# Reading the interface of a minibinder against a CinA domain

The target is a CinA C-terminal domain-containing protein from Propionibacteriales. All structures and binding outcomes here are computed, and none comes from an assay.

Target sequence: MSDLAARVIATLAERSVSLASAESLTGGLIGATLTAVPGASRVYIGGMIAYATQMKSVLLGVDPDLIRRHTVISAEVALDMAVGLQERTDADWVIAVTGVAGPDGQDGHAPGEVWICVLGPRVPSTPQVQQVQRFDFAGDREEIRRQTVDAALGIVLRAASPV

Starting design: MTKEEFEEVAIFFFDRLMELAERSKNRFVREFFLRRSLKKLVRHLKQKGASERKIKKVEKLFKKEFYKAERLKDYESAKRAFRKAVKKIR

Structure prediction before any mutation:
Amino acid sequence: MSDLAARVIATLAERSVSLASAESLTGGLIGATLTAVPGASRVYIGGMIAYATQMKSVLLGVDPDLIRRHTVISAEVALDMAVGLQERTDADWVIAVTGVAGPDGQDGHAPGEVWICVLGPRVPSTPQVQQVQRFDFAGDREEIRRQTVDAALGIVLRAASPV
Amino acid sequence: MTKEEFEEVAIFFFDRLMELAERSKNRFVREFFLRRSLKKLVRHLKQKGASERKIKKVEKLFKKEFYKAERLKDYESAKRAFRKAVKKIR
């Protein structure tokens, strides 16, 4: 678990690129996991917790029409969260997560449905990777939140290691 | 590093700085973005082998056009002005 965060920090530090996170269901756990790594400040520059539906628009500029059409539990909103975060933070890489931690469903979606977007790097002469993935995690609220963190960090690590 | 590559890197970071500055209401925040953008610009140019002389020239232009944009409150015109001026760096 913490080994994955350390690997993300090390990999991105080697490439001199930064990372930011937009969280919903994870409540800050992505940022907490990354900042627990000594030296994280070389890479992780911050994040936003857009927990309530409307706060995704207020904090990250997510288009309210996307929320209305697709709900916040969607590929479209996860991508718009990532784009908004990258526009606001000057981060090279961004993670955005939105989903249902439970125990109850939300907006017609069952606990464990999570959308993760990884976008980056925003650097000269390199096309950005844009990955939006759906997960259906098992377990209770804490387990779903933790699996979301691990999946998000895994996507960043793989995307930042293109060989 | 080709002349075209140098210009593209510089324009990339300047355009991004103008976008960030336009969104930011706080002068202190805009200054923070200037410092970060310059650091990234210099790092990328060094990695690509740009000369110290060209790097110093573009840093000076970057700051000049940023503060002009701040004074005029016109970040879109600044993008065009920077694009023209950076082509003159030899």
């Amino acid at each position: 678990m913490s080994d994955l965060a350390a690997r993300v920090i090390a990999t991105l530090a080697e490439r001199s690129v930064s990372l930011a996170s937009a969280e919903s269901l994870t409540g800050g756990l992505i940022g907490a996991t990354l900042t627990a790594v000594p030296g994280a400040s070389r890479v992780y520059i911050g994040g936003m917790i857009a927990y309530a539906t409307q706060m995704k628009s207020v904090l990250l500029g997510v288009d309210p029409d996307l929320i209305r059409r697709h709900t916040v539990i969607s590929a479209e909103v996860a991508l718009d969260m990532a784009v908004g975060l990258q526009e606001r933070t000057d981060a090279d890489w961004v993670i955005a997560v939105t989903g249902v931690a439970g125990p109850d469903g939300q907006d017609g979606h069952a606990p464990g449905e999570v959308w993760i977007c990884v976008l980056g790097p925003r650097v000269p002469s390199t096309p950005q990777v844009q990955q939006v993935q759906r997960f259906d995690f098992a377990g209770d609220r804490e387990e779903i939140r933790r699996q979301t963190v691990d999946a998000a960090l895994g996507i960043v690590l793989r995307a930042a290691s293109p060989v | 590093m080709t002349k075209e590559e140098f210009e593209e890197v510089a324009i990339f970071f300047f355009d991004r700085l103008m976008e960030l500055a336009e969104r930011s209401k706080n002068r202190f925040v805009r200054e923070f973005f200037l410092r970060r953008s310059l650091k990234k610009l210099v790092r990328h140019l060094k990695q690509k082998g740009a000369s110290e002389r060209k790097i110093k020239k573009v840093e000076k232009l970057f700051k000049k056009e940023f503060y002009k944009a701040e004074r005029l409150k016109d970040y879109e015109s600044a993008k065009r002005a920077f694009r023209k001026a950076v082509k003159k760096i030899r």

The 90-residue binder meets the target through helices 1 and 2. Its Val9, Phe12, Phe13 and His44 gather around the target's Arg122–Pro124 loop. Its Leu20 and Phe33 rest against the target's Asp90, which also pairs with binder Arg16, Arg36 and Lys40. Nearby, binder Arg43 reaches the target's Ser16.

Each design mutates the reference, meaning the best binder so far, and is compared with it.

## Design 1: Glu19Gln and Arg23Glu

Engineered into the starting reference, Glu19Gln and Arg23Glu are predicted to loosen binding. In helix 1, Glu19 forms a salt bridge with the target's Arg122, and Arg23 with its Glu87. The variant cannot be placed reliably, but neutralizing one charge and reversing the other plausibly undoes that pairing.

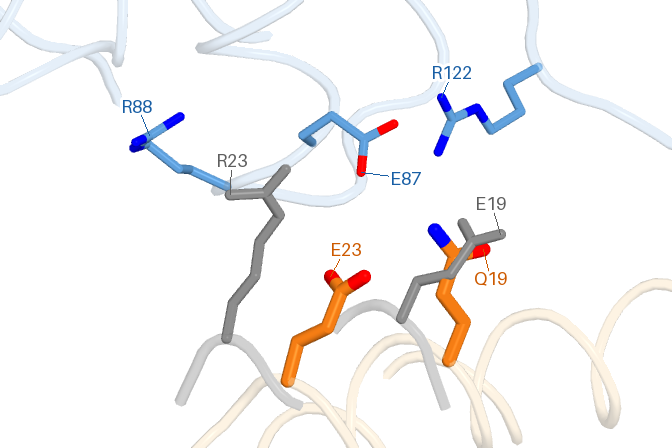
Arg23Glu and Glu19Gln near target Glu87, Arg88 and Arg122, with old side chains gray, new ones orange and target residues blue. Only one of the repeated predictions is pictured each time, with dashes for its possible hydrogen bonds; some don't hold up in repeat predictions, and the text doesn't count them.

## Design 2: Arg23Lys and Lys40Gly

With Arg23Lys and Lys40Gly, predicted target engagement falls sharply, and the pose is uncertain. Lys23 keeps its charge, whereas glycine removes the helix 2 side chain that bridges the target's Asp90 and Asp92. That loss looks more disruptive, though the mutations are not tested separately.

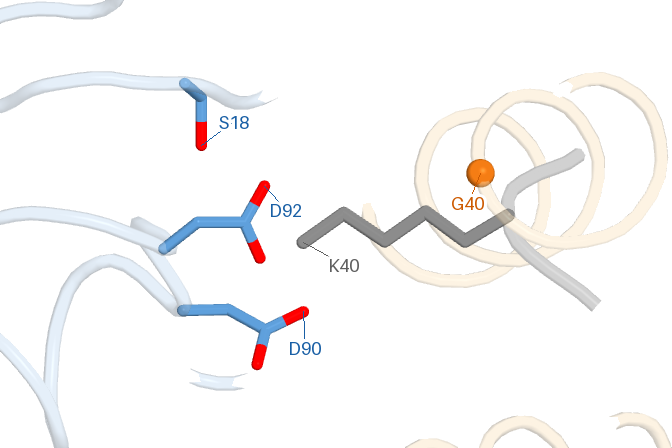
Lys40Gly beside target Ser18, Asp90 and Asp92.

## Design 3: Glu8Arg and Lys40Arg

The Glu8Arg, Lys40Arg variant is modelled as a much poorer binder, with no dependable pose. Glu8, in helix 1, has no steady target contact. Arginine preserves the charge at position 40, but its broader tip may not reproduce lysine's hydrogen bond to the target's Asp90 backbone. The charge reversal at position 8 could also be responsible.

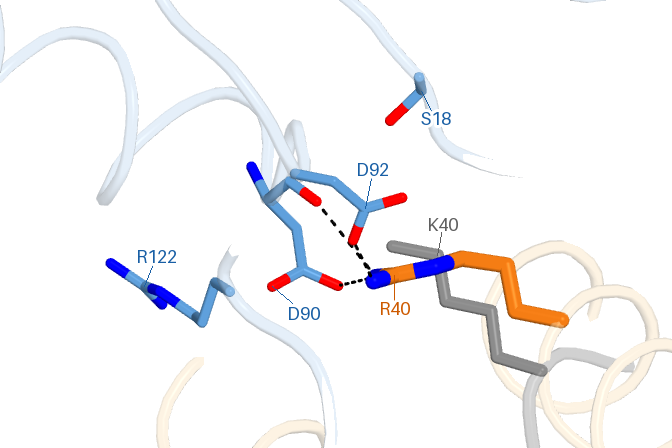
Lys40Arg with target Ser18, Asp90, Asp92 and Arg122.

## Design 4: Val9Ala and Val58Ala

Introducing Val9Ala and Val58Ala tightens predicted binding. Ala9 still lies against the target's Pro124, while position 58, in helix 3, stays off the interface.

Elsewhere, binder Arg23 gains a hydrogen bond to the target's Glu87 backbone, and Arg36 one to its Ser18. Binder Arg43 takes over the salt bridge to target Asp92 from Lys40, and His44 loses touch with target Val123. Smaller side chains may let the helices settle differently. Both mutations enter the reference.

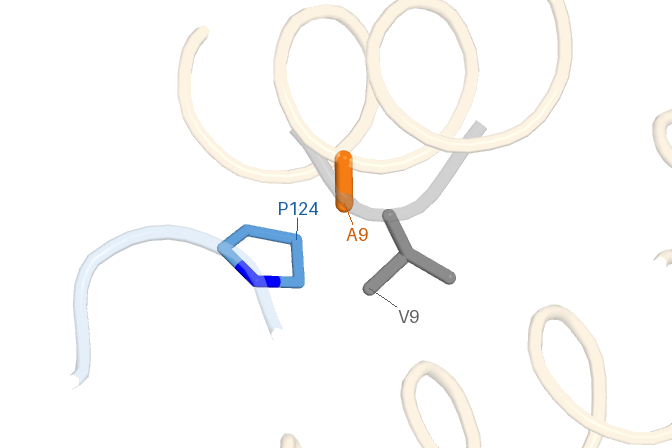
Val9Ala beside target Pro124.

## Design 5: Leu20Tyr and His44Val

Under Leu20Tyr and His44Val, computed engagement is greatly reduced, and no clear pose emerges. Leu20 in helix 1 packs against the target's Asp90, and His44 in helix 2 against its Pro124. Tyrosine may crowd the first site, or valine may fall short of the second.

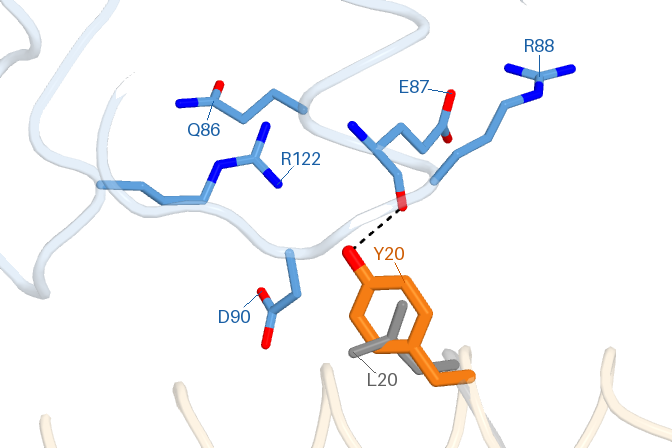
Leu20Tyr among target Gln86, Glu87, Arg88, Asp90 and Arg122.

## Design 6: Phe13Met and Lys39Glu

For Phe13Met with Lys39Glu, the prediction is a severely impaired binder. Met13 retains contact with the target's Pro124. In helix 2, Glu39 loses lysine's faint touch on target Ser16, while Lys40 regains target Asp92. These shifts hardly explain the drop. Aromatic rings pack well on proline, which may matter, as may adding negative charge near an acidic patch.

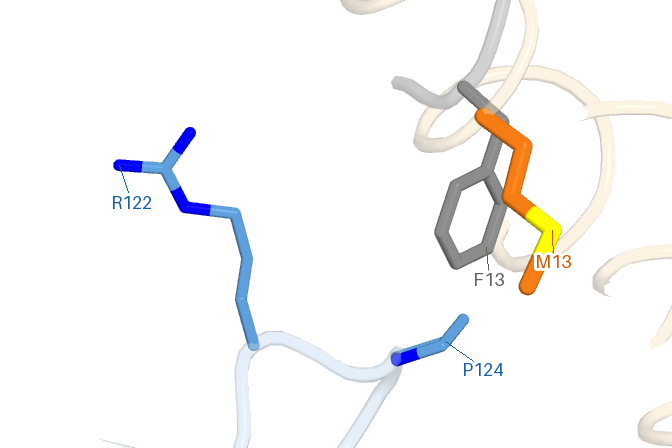
Phe13Met next to target Arg122 and Pro124.

## Design 7: Arg16Gln and Lys39Thr

Built into the reference, Arg16Gln and Lys39Thr are expected to weaken binding greatly, and the pose is unresolved. Binder Arg16 now hydrogen-bonds to the target's Glu87 backbone and pairs with Glu87 and Asp90, despite the like charge of target Arg122. Shorter, neutral glutamine cannot form salt bridges. Lys39 only grazes the target, making position 16 the likelier cause.

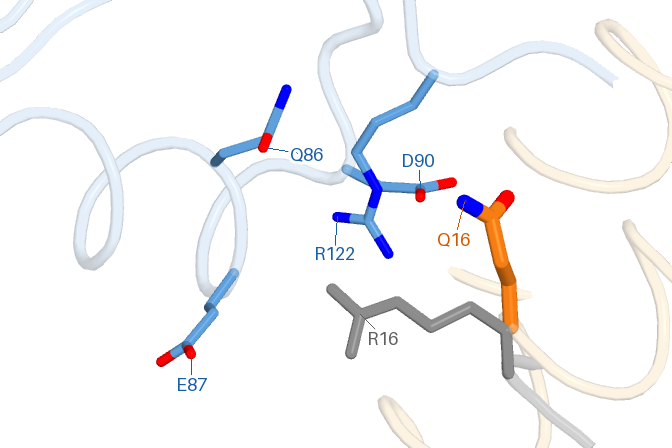
Arg16Gln with target Gln86, Glu87, Asp90 and Arg122.

## Design 8: Phe12Leu and Arg16Phe

The effect of Phe12Leu and Arg16Phe on predicted engagement is a steep decline, without a trustworthy pose. Phe12, in helix 1, spans the target's Arg122, Val123 and Pro124, and leucine offers a smaller surface. Phenylalanine at binder position 16 can supply neither charge nor a side-chain hydrogen bond. Either could be costly.

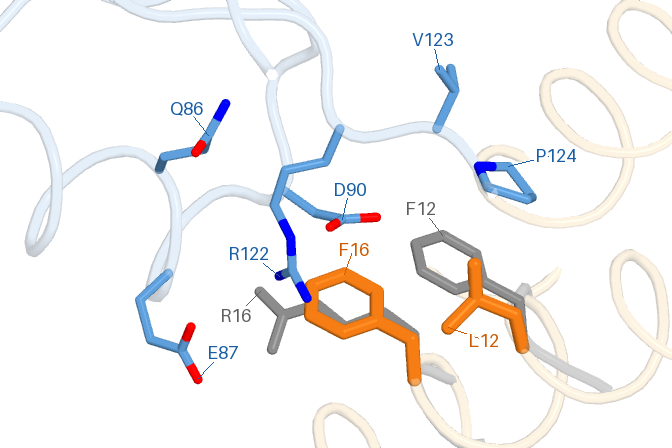
Arg16Phe and Phe12Leu laid onto the earlier design's pose, with target Gln86, Glu87, Asp90 and Arg122–Pro124.

## Design 9: Leu20Ala

The Leu20Ala variant is predicted to bind far less well. Alanine no longer reaches the target's Asp90, and binder Arg16 loses its hydrogen bond to the target's Glu87 backbone. This lone mutation suggests that leucine both fills space and supports its neighbour a helical turn away.

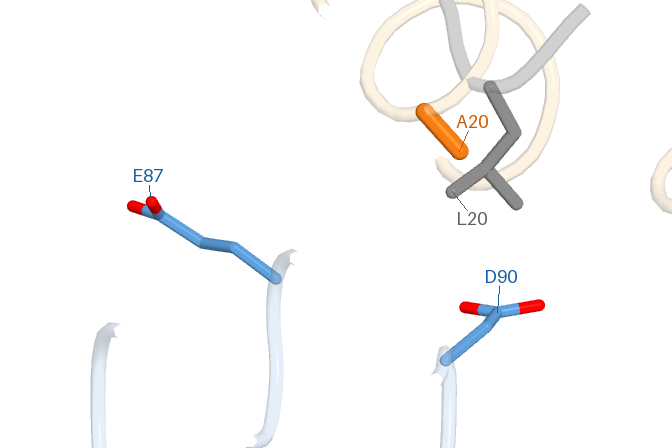
Leu20Ala near target Glu87 and Asp90.

## Design 10: Arg36Gln

Placed in the reference, Arg36Gln strengthens predicted binding. Arg36, in helix 2, hydrogen-bonds to the target's Ser18 and Asp90 backbone, whereas glutamine only brushes its Ser18 and Ile45. Lost bonds do not explain a gain, though removing a charge from this lysine- and arginine-rich helix may ease repulsion. Gln36 is carried forward.

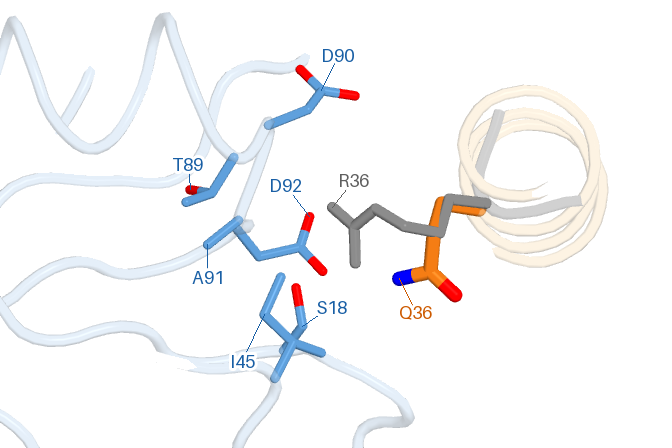
Arg36Gln with target Ser18, Ile45, Thr89, Asp90, Ala91 and Asp92.

## Design 11: Ser37Arg and Ala78Gly

With Ser37Arg and Ala78Gly, modelled engagement improves. Ser37, in helix 2, scarcely reaches the target's Asp90, while arginine packs against it and forms a salt bridge. Position 78, in helix 4, makes no steady contact.

Binder Arg16 gives up target Asp90 and is no longer close to target Arg122, while Lys40 shifts its salt bridge from target Asp90 to Asp92. This redistribution of charge partners may underlie the gain, although Gly78 could contribute. Both mutations join the reference.

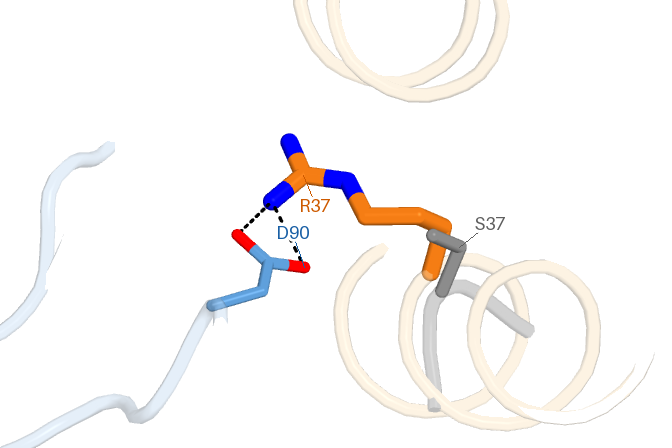
Ser37Arg beside target Asp90.

## Design 12: Ala10Gly and Lys63Glu

The Ala10Gly, Lys63Glu variant is computed to be a roughly equivalent binder. These positions, in helices 1 and 3, lack steady target contacts before and after, which fits the outcome. Neither mutation is kept.

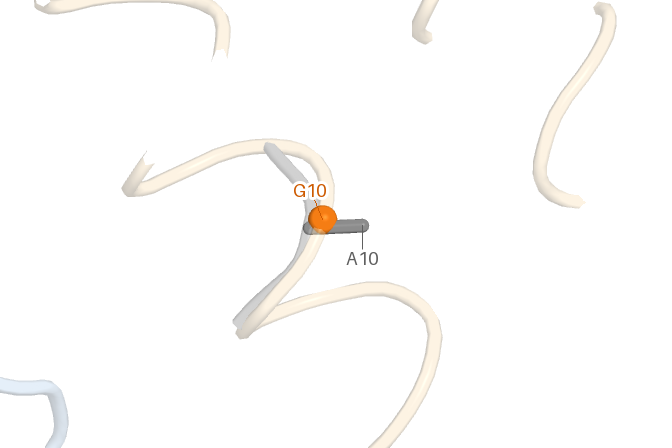
Ala10Gly, with no target residue close enough to draw.

## Design 13: Phe12Leu and Arg43Gly

Added to the reference, Phe12Leu and Arg43Gly greatly loosen predicted binding and leave the pose in doubt. Arg43, in helix 2, hydrogen-bonds to the target's Ser16 backbone, lies on Val17 and pairs with Asp92. Glycine has no side chain for these roles, and Leu12 again removes a ring facing the target's Pro124 loop. Their separate costs are unknown.

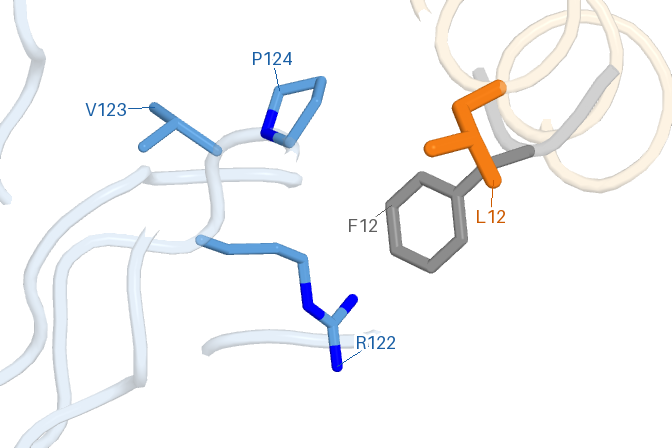
Phe12Leu against target Arg122, Val123 and Pro124.

## Design 14: His44Tyr

With His44Tyr, predicted engagement is comparable to the reference. Tyrosine keeps histidine's contact with the target's Pro124 and extends to Val123. Either ring appears adequate, so extra contact need not bring a benefit. His44 stays.

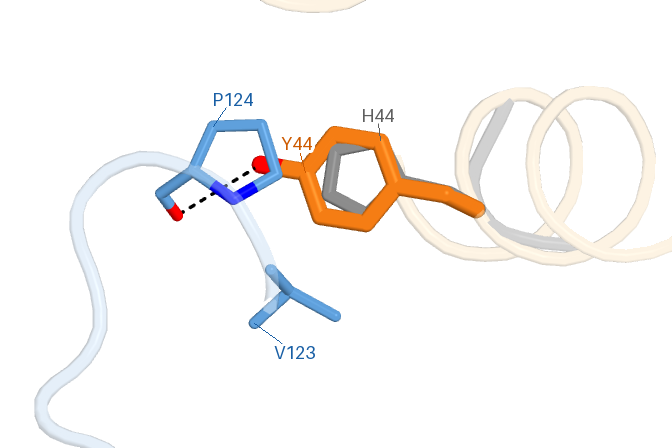
His44Tyr beside target Val123 and Pro124.

## Design 15: Arg16Asn and Arg43Trp

The Arg16Asn, Arg43Trp variant is predicted to be a far weaker binder, and its placement is unreliable. Asparagine may be too short to maintain the hydrogen bond to the target's Glu87 backbone. Tryptophan offers bulk at position 43, but no charge for target Asp92.

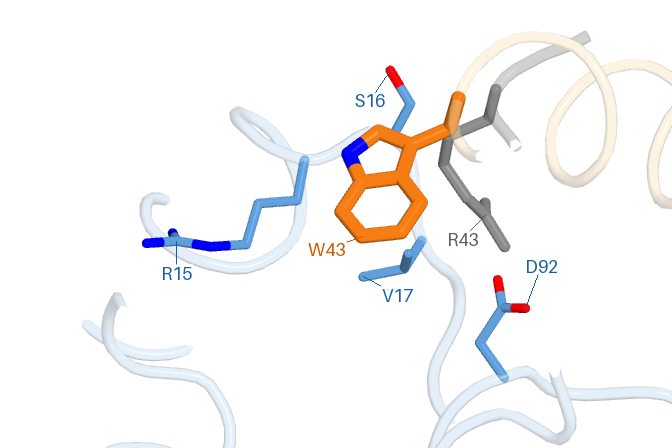
Arg43Trp with target Arg15, Ser16, Val17 and Asp92.

## What this target wants from a binder

Design 11 is the best overall, carrying Val9Ala, Arg36Gln, Ser37Arg, Val58Ala and Ala78Gly. It is predicted to bind far better than the start, with a confidently modelled interface.

Final sequence: MTKEEFEEAAIFFFDRLMELAERSKNRFVREFFLRQRLKKLVRHLKQKGASERKIKKAEKLFKKEFYKAERLKDYESGKRAFRKAVKKIR

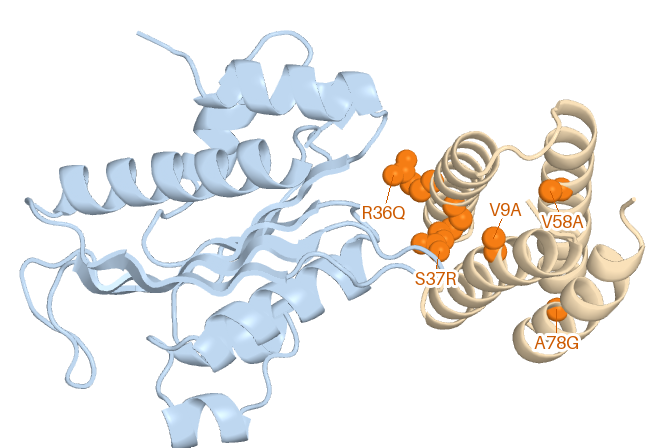
The final complex, with the target pale blue, the binder pale orange and side chains that differ from the start as orange spheres.

The predictions favor rings against the target's Arg122–Pro124 loop: Phe12, Phe13 and histidine or tyrosine at 44. Around the target's Asp90, they favor Leu20 and Phe33 for packing, although Phe33 is never varied.

They also favor long, positive side chains in particular places: Arg37 at target Asp90, Lys40 and Arg43 at target Asp92, and Arg16 at the target's Glu87 backbone. Lys39 adds packing on target Ser16. Charge is not welcome everywhere, since neutral glutamine outperforms arginine at 36.

The clearest change to avoid is shrinking Leu20 to alanine. Replacing binder Phe12, Phe13, Arg16, Lys40 or Arg43 also looks risky, though that evidence comes entirely from paired mutations.